Side-chain requirements for an antibody Fv against a bacterial ABM domain-containing protein

A surface that mixes lysines, a glutamate and exposed nonpolar side chains poses a problem of balance: a binder must cover the hydrophobic parts while offering partners to polar groups that lose their water. The site considered here, on a bacterial ABM domain-containing protein, spreads this mixture across strands, helices and loops.

Target sequence: MIRIVKMTFKEDKVDEFLKIFNQNKNQIRNFEGVEALELLNDKDNSNIFFTYSTWKSEEHLNNYRNSALFNTVWNSTKVLFSGKAEAWSVEKVTREKGQGTRARDKGQVAKRNTSTGSV

Starting Fv: VH: EVQLVESGGGLVQPGGSLRLSCAASGFTFKYDWSNWVRQAPGKGLEWVGQIKQKGGGYTTHYAESVKGRFTISRDDSKNSLYLQMNSLKTEDTAVYYCAREVYINGLSEYWGQGTTVTVSS VL: DIVMTQTPLSLSVTPGQPASISCKSSQSLKDDFNDIQLNWVLQKPGQSPQRLIYEASNRDSGVPDRFSGSGSGTDFTLKISRVEAEDVGVYYCMQSVSGWTFGQGTKLEIK

Predicted structure:
Amino acid sequence: MIRIVKMTFKEDKVDEFLKIFNQNKNQIRNFEGVEALELLNDKDNSNIFFTYSTWKSEEHLNNYRNSALFNTVWNSTKVLFSGKAEAWSVEKVTREKGQGTRARDKGQVAKRNTSTGSV
Amino acid sequence: EVQLVESGGGLVQPGGSLRLSCAASGFTFKYDWSNWVRQAPGKGLEWVGQIKQKGGGYTTHYAESVKGRFTISRDDSKNSLYLQMNSLKTEDTAVYYCAREVYINGLSEYWGQGTTVTVSS
Amino acid sequence: DIVMTQTPLSLSVTPGQPASISCKSSQSLKDDFNDIQLNWVLQKPGQSPQRLIYEASNRDSGVPDRFSGSGSGTDFTLKISRVEAEDVGVYYCMQSVSGWTFGQGTKLEIK
Repeated sequence: MIRIVKMTFKEDKVDEFLKIFNQNKNQIRNFEGVEALELLNDKDNSNIFFTYSTWKSEEHLNNYRNSALFNTVWNSTKVLFSGKAEAWSVEKVTREKGQGTRARDKGQVAKRNTSTGSV
Repeated sequence: EVQLVESGGGLVQPGGSLRLSCAASGFTFKYDWSNWVRQAPGKGLEWVGQIKQKGGGYTTHYAESVKGRFTISRDDSKNSLYLQMNSLKTEDTAVYYCAREVYINGLSEYWGQGTTVTVSS
Repeated sequence: DIVMTQTPLSLSVTPGQPASISCKSSQSLKDDFNDIQLNWVLQKPGQSPQRLIYEASNRDSGVPDRFSGSGSGTDFTLKISRVEAEDVGVYYCMQSVSGWTFGQGTKLEIK
């Protein structure tokens, strides 16, 4: 499964965030069930960042969210925000060309809700 | 210092329209979600709705009691939040507050002083 | 929809005595980040509302330490260890997980 987290930082706190992320990114990427971890920056807003992470299962993501590692990184990161963080759990669309008109229940498409973050 | 100042309240007849404004200062308004809350005379607080920031697509969410009649908008270049109220009813009579949605530990949530809307014939 | 239920709806307290207000939600108030999105808001007579407590137990800046919040899951409590005259007003619990929802309010008076 893919987890996307959007974070909006105080403009003068971006470098502090990047320091925290770089200090912890290897521990996060090596956490049980993490398959990939990327940090993305909004092209037009230098204080807006996204984590893009791939997880073996939702259970593995939940184990991370309840871990001391997550608590430490998240609590130190969230004090740097200037806006509300948002998160999405999504799945890769793998339908072949010409299958895209099958009814997808809106509940099957990733939606914004208040479930787990990866930073 | 963080400030939120509502304006545009007044007396209006049922079926009329009114536009409220909220001027924000002292914080980076364009990154915040913003809310409208109202309080009828002698009653409790009632959430009216919210609008997300640009990155959230400026999407809006409304209380059922105002859906289809009220529209929330914002102009980030003016640090301003708006509430367009159409098809007003007497039960819309209230003090209207704008409120900053603070997600972050250590930052205070702020409410404006309110603007009064009276809907009567 | 999340329903917020407060008890009591009115409270009359002798100065210096403790006060306790209960708030129950119809569902869990944990958000995507395991933070509990339960807030306590005070509206003093003739004033705008102001937040006292965020994330169930954290005091906002400038809020006296005689105010404390606690709870988890769906059951939350605001306590005032020693009520003072300036504490009069209406106390609301509020969820901020999905939109905002207020409790009915608890009017605190000095007797």

All structures are generated by a model, and every effect on binding is predicted from them rather than measured. Heavy- and light-chain residues carry the prefixes H: and L:, target residues have none, and numbering is sequential along each chain. Each step mutates the running best and is compared with it.

Step 1. H:Q53E and H:G55T alter CDR-H2, where the glutamine grazes K6 and E86 and the glycine backbone hydrogen-bonds to K6. The predicted effect is strongly positive, and both mutations are carried forward. H:E53 forms a salt bridge with K6, though near the like-charged E86, while H:T55 keeps the backbone bond and adds another to K6. Fuller pairing of this lysine probably helps, but neither mutation can be credited alone.

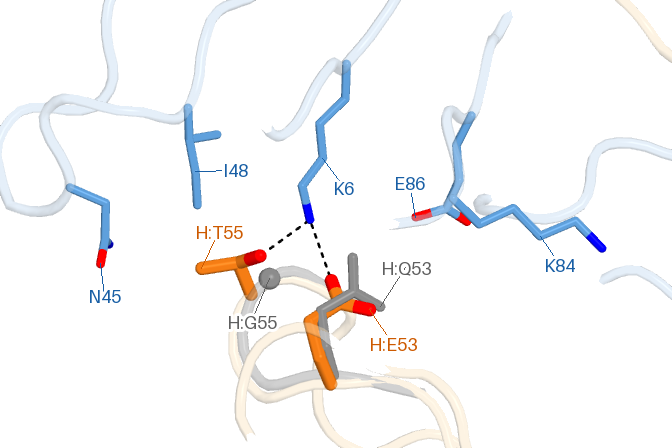
H:G55T and H:Q53E near K6, I48 and E86, with old side chains gray, new ones orange and target residues blue. Throughout, dashed lines are the polar contacts of just the one model drawn; the text counts only contacts that most of the models share.

Step 2. H:Y31H, H:T55V and L:S96E come together. The tyrosine lies against T8 and N47 and hydrogen-bonds to E11 and N47, the threonine bonds to K6, and the serine backbone bonds to K84. The set is predicted to weaken binding greatly. H:H31 retains the bond to N47 but not to E11, H:V55 only rests against K6 and I48, and L:E96 keeps the backbone bond. The lost hydrogen bonds are a plausible cause.

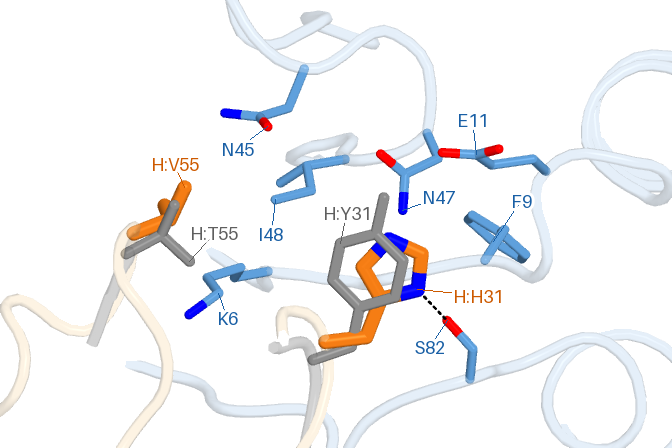
H:Y31H and H:T55V with K6, E11, N47 and I48.

Step 3. H:G56E replaces a CDR-H2 glycine that only brushes K6. The predicted effect is strongly negative. The glutamate gains a salt bridge with K6 but sits close to E86, so repulsion may outweigh the new pairing.

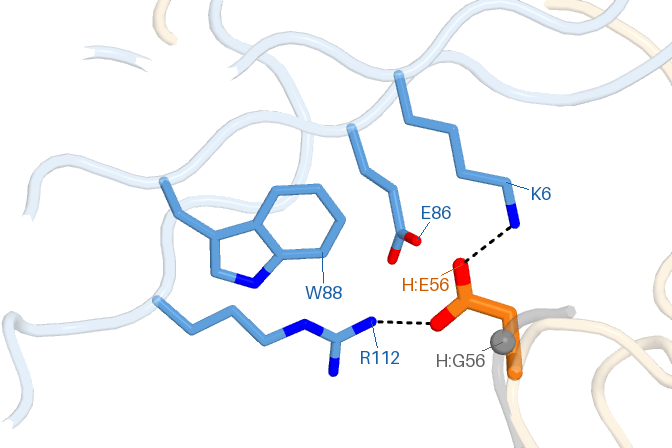
H:G56E with K6, E86, W88 and R112.

Step 4. H:Y31L and H:Y103S remove two tyrosines, one in CDR-H1 contacting T8, E11 and N47, the other in CDR-H3 covering S82 and G83. Binding is predicted to weaken. In a shifted pose, the leucine touches only T8 and the serine hardly reaches the target, suggesting that one or both rings help seat the heavy chain.

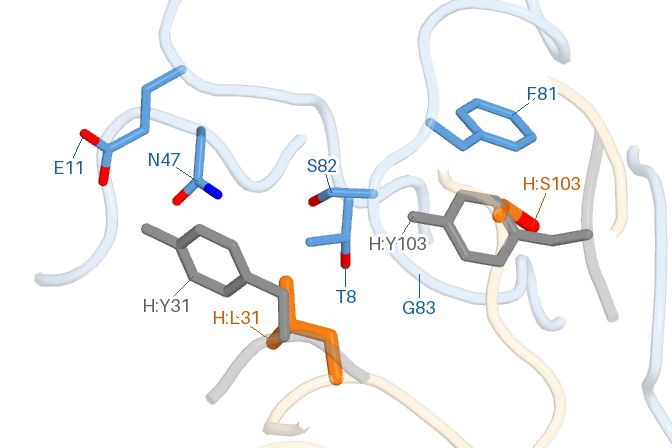
H:Y31L and H:Y103S with T8, N47, S82 and G83.

Step 5. L:N34Y changes a CDR-L1 asparagine that hydrogen-bonds to N66 and the R65 backbone. The predicted effect is about neutral, and the asparagine stays. The tyrosine lies against the same two helical residues, apparently trading hydrogen bonds for packing of similar value.

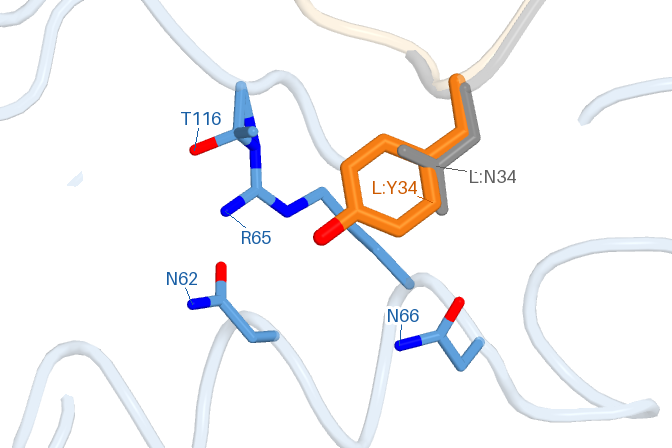
L:N34Y beside R65 and N66.

Step 6. H:Y31T and H:W33Y shrink two CDR-H1 aromatics: the tyrosine at T8, E11 and N47, and the tryptophan across K84 and E86. The pair is predicted to weaken binding. H:T31 bonds to the S82 backbone, H:Y33 covers only K84, and the pose moves, with H:E53 losing its salt bridge. Reduced coverage of the strands may be responsible.

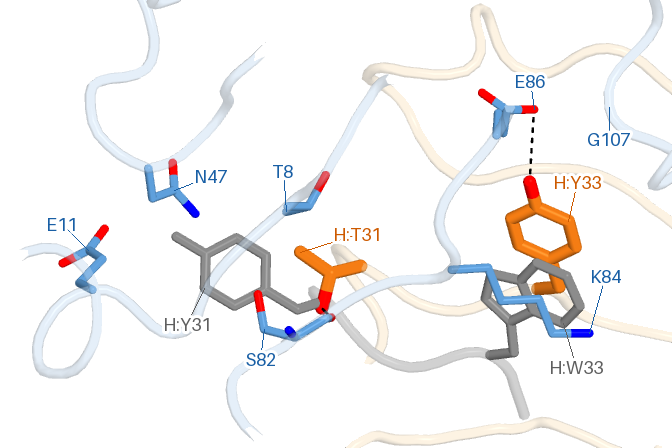
H:Y31T and H:W33Y with T8, S82, K84 and E86.

Step 7. H:E53W, H:T55E and H:V102Y replace two polar partners of K6 and a valine in marginal contact with K84. Much weaker binding is predicted. H:W53 leans on K84, H:E55 touches I48 but holds K6 only through its backbone, and H:Y102 finds no lasting contact. The loss of side-chain bonds to K6 probably contributes, as may the added bulk.

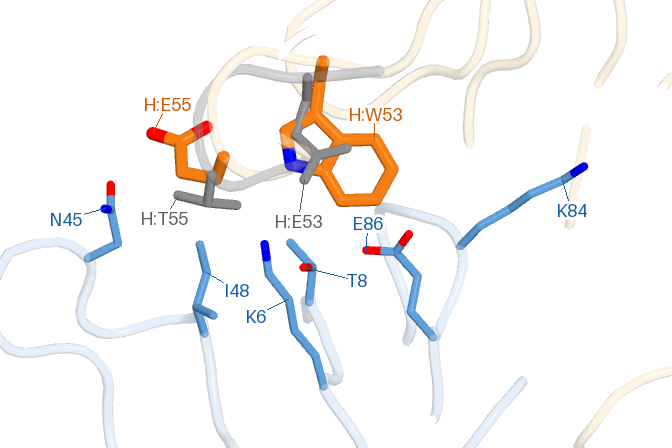
H:T55E and H:E53W with K6, I48 and K84.

Step 8. L:D35S removes an aspartate that hydrogen-bonds to W74 and forms a salt bridge with K78. The predicted effect is negative. Serine manages only a hydrogen bond to K78, which suggests that this helical patch prefers a carboxylate able to serve both residues.

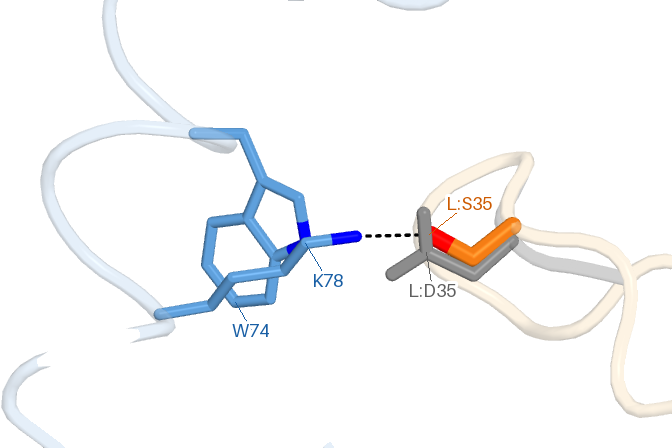
L:D35S beside W74 and K78.

Step 9. H:G56S returns to the glycine at the edge of K6. It is predicted to strengthen binding and joins the running best. The serine hydrogen-bonds to both K6 and E86. A small, neutral hydroxyl can both donate and accept, so it likely suits these opposite charges better than glutamate does.

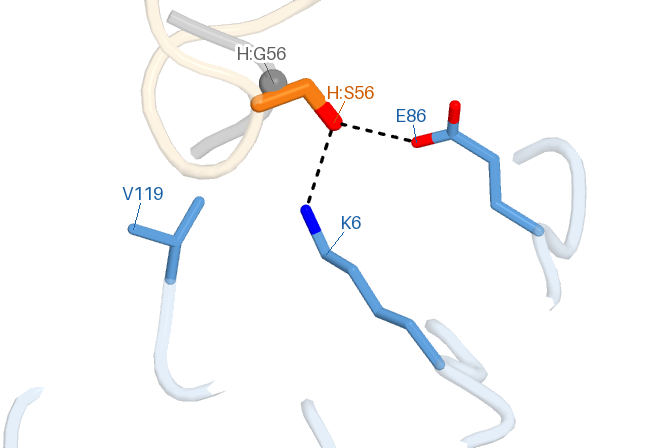
H:G56S with K6, E86 and V119.

Step 10. L:F33M, L:N34Q and L:V97L alter the light chain. The phenylalanine nestles among V5, W74, A85, E86 and A87, the asparagine bonds to R65 and N66, and the valine has no stable contact. The predicted effect is large and negative. The pose shifts, and methionine leaves residues 85–87 while touching V5, F70, W74, T116 and G117. L:Q34 bonds only to N66, and L:L97 remains unengaged. Loss of the ring is a likely, though not isolated, cause.

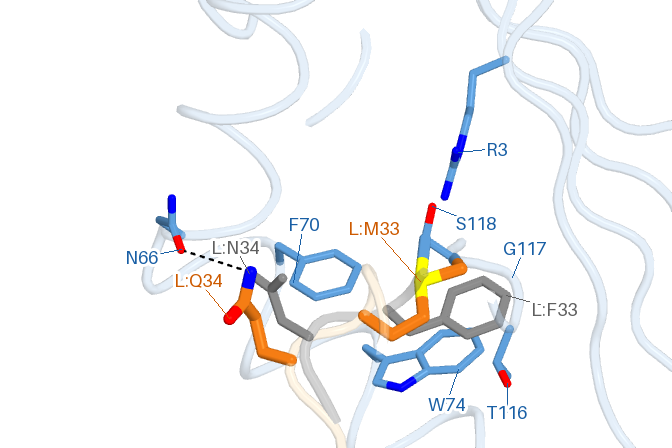
L:F33M and L:N34Q with N66, F70, W74 and T116.

Step 11. L:F33M, at the same nonpolar patch, is now paired with L:E55W, which replaces a CDR-L2 salt-bridge partner of K78. Together they are predicted to weaken binding sharply. Methionine retains only W74, and tryptophan lies along K78 without balancing its charge. A new salt bridge from L:D32 to R65 seems insufficient to compensate.

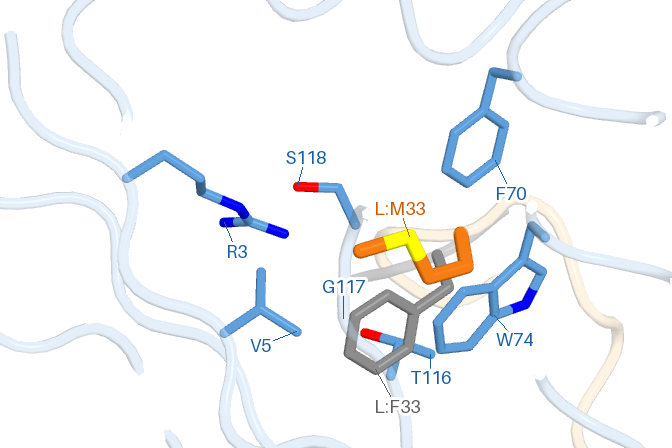
L:F33M with V5, F70 and W74.

Step 12. H:W33D exchanges the tryptophan over K84 and E86 for a short acid. Predicted binding is far weaker. The aspartate makes no persistent contact, the pose changes, and H:Y103 and L:D32 lose interactions too. The broad indole thus appears to help position the whole Fv.

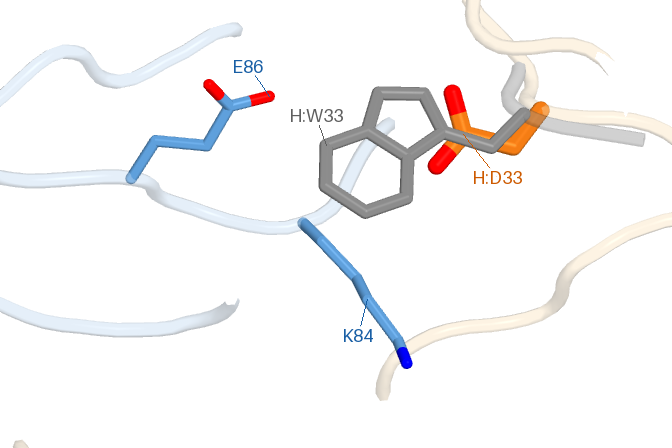
H:W33D with K84 and E86.

Step 13. H:E53D shortens the glutamate that pairs with K6 near E86, while H:L107N and H:E109I change CDR-H3 residues with no regular target contact. The predicted effect is positive, and all three enter the running best. None of the new residues steadily touches the target, but in a shifted pose H:Y103 gains F81 and L:F33 gains G117. Relief of repulsion from E86 may help, although other interactions are lost and the contacts do not settle the cause.

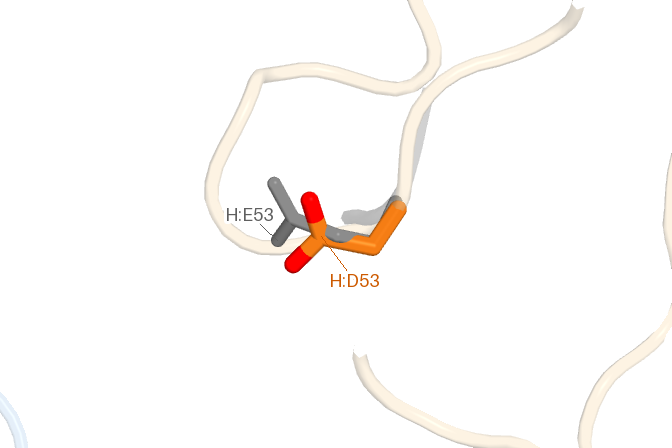
H:E53D, with the old binder laid onto the new pose.

Step 14. H:Y31N, L:D31E and L:F33E replace the tyrosine now at T8, N47 and S82, an unengaged aspartate, and the phenylalanine by V5 and W74. The predicted effect is strongly negative. No reliable pose emerges, so new contacts cannot be assigned. Removing two rings and bringing a charge to a nonpolar patch could account for the result.

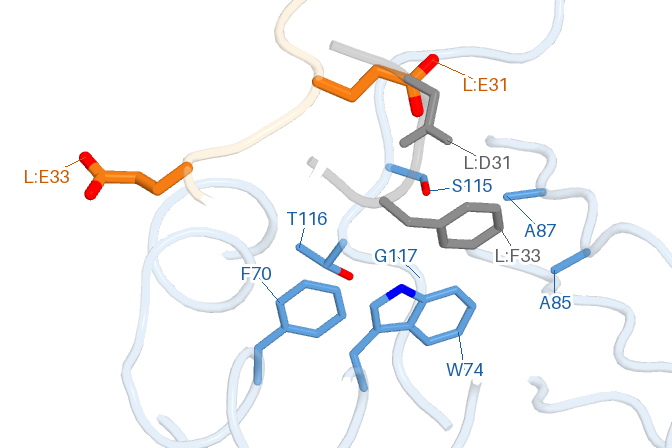
L:F33E and L:D31E laid onto the earlier design's pose, with F70, W74, A85 and A87.

Step 15. H:Y103V and L:F33W change the tyrosine spanning F81 to K84 and the phenylalanine among V5, W74, G117 and residues 85–87. This combination is predicted to weaken binding. Valine gives up K84, whereas tryptophan keeps the phenylalanine's partners and adds F70. The contacts offer no clear explanation, and either the lost tyrosine or the larger ring could be at fault.

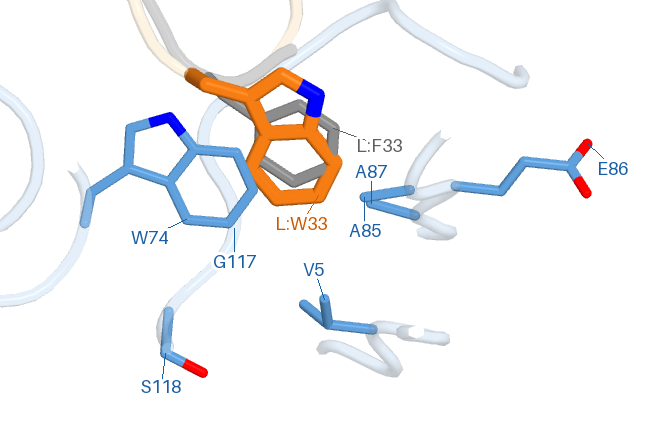
L:F33W with V5, W74, A85 and A87.

Step 16. H:S56R replaces the serine that links K6 and E86. A large weakening of binding is predicted. Arginine forms a salt bridge with E86, but the bond to K6 disappears and H:K52 loses its own bridge to E86. The long cation seems to displace an existing partner rather than add one.

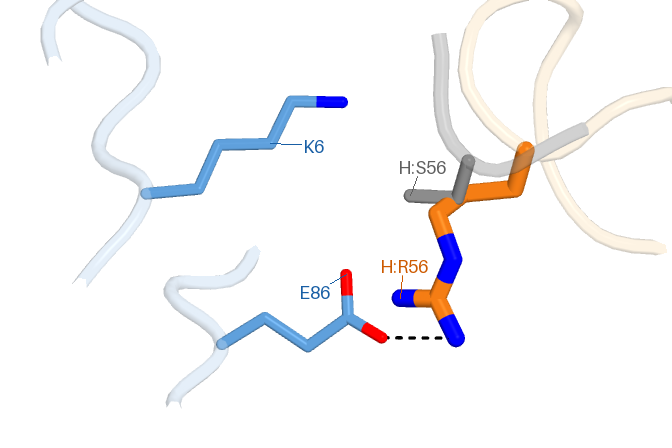
H:S56R beside K6 and E86.

The best design overall is that of step 13. It differs from the start by H:Q53D, H:G55T, H:G56S, H:L107N and H:E109I, has a confidently modelled interface, and is predicted to bind far more strongly.

Final Fv: VH: EVQLVESGGGLVQPGGSLRLSCAASGFTFKYDWSNWVRQAPGKGLEWVGQIKDKTSGYTTHYAESVKGRFTISRDDSKNSLYLQMNSLKTEDTAVYYCAREVYINGNSIYWGQGTTVTVSS VL: DIVMTQTPLSLSVTPGQPASISCKSSQSLKDDFNDIQLNWVLQKPGQSPQRLIYEASNRDSGVPDRFSGSGSGTDFTLKISRVEAEDVGVYYCMQSVSGWTFGQGTKLEIK

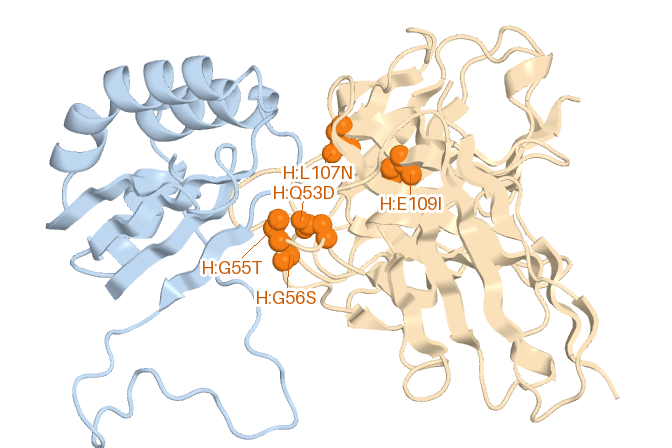
The final complex, with the target pale blue, the binder pale orange and side chains that differ from the start as orange spheres.

The predictions favor aromatic anchors surrounded by closely matched polar groups. H:W33 covers K84 and E86, and L:F33 occupies the patch at V5, W74 and A87. H:Y31 and H:Y103 also appear worth keeping, although they, like L:F33, are changed only in combination. Around K6 and E86, small hydroxyl side chains are favored at H:55 and H:56, with H:K52 left paired to E86. Acids meet the other lysines, L:D35 and L:E55 at K78 and H:E101 at K84, while L:34 accepts asparagine or tyrosine. The predictions argue against shrinking the aromatics, removing the acids at K78, or placing a long side chain of either charge at H:56, even when it forms a new salt bridge.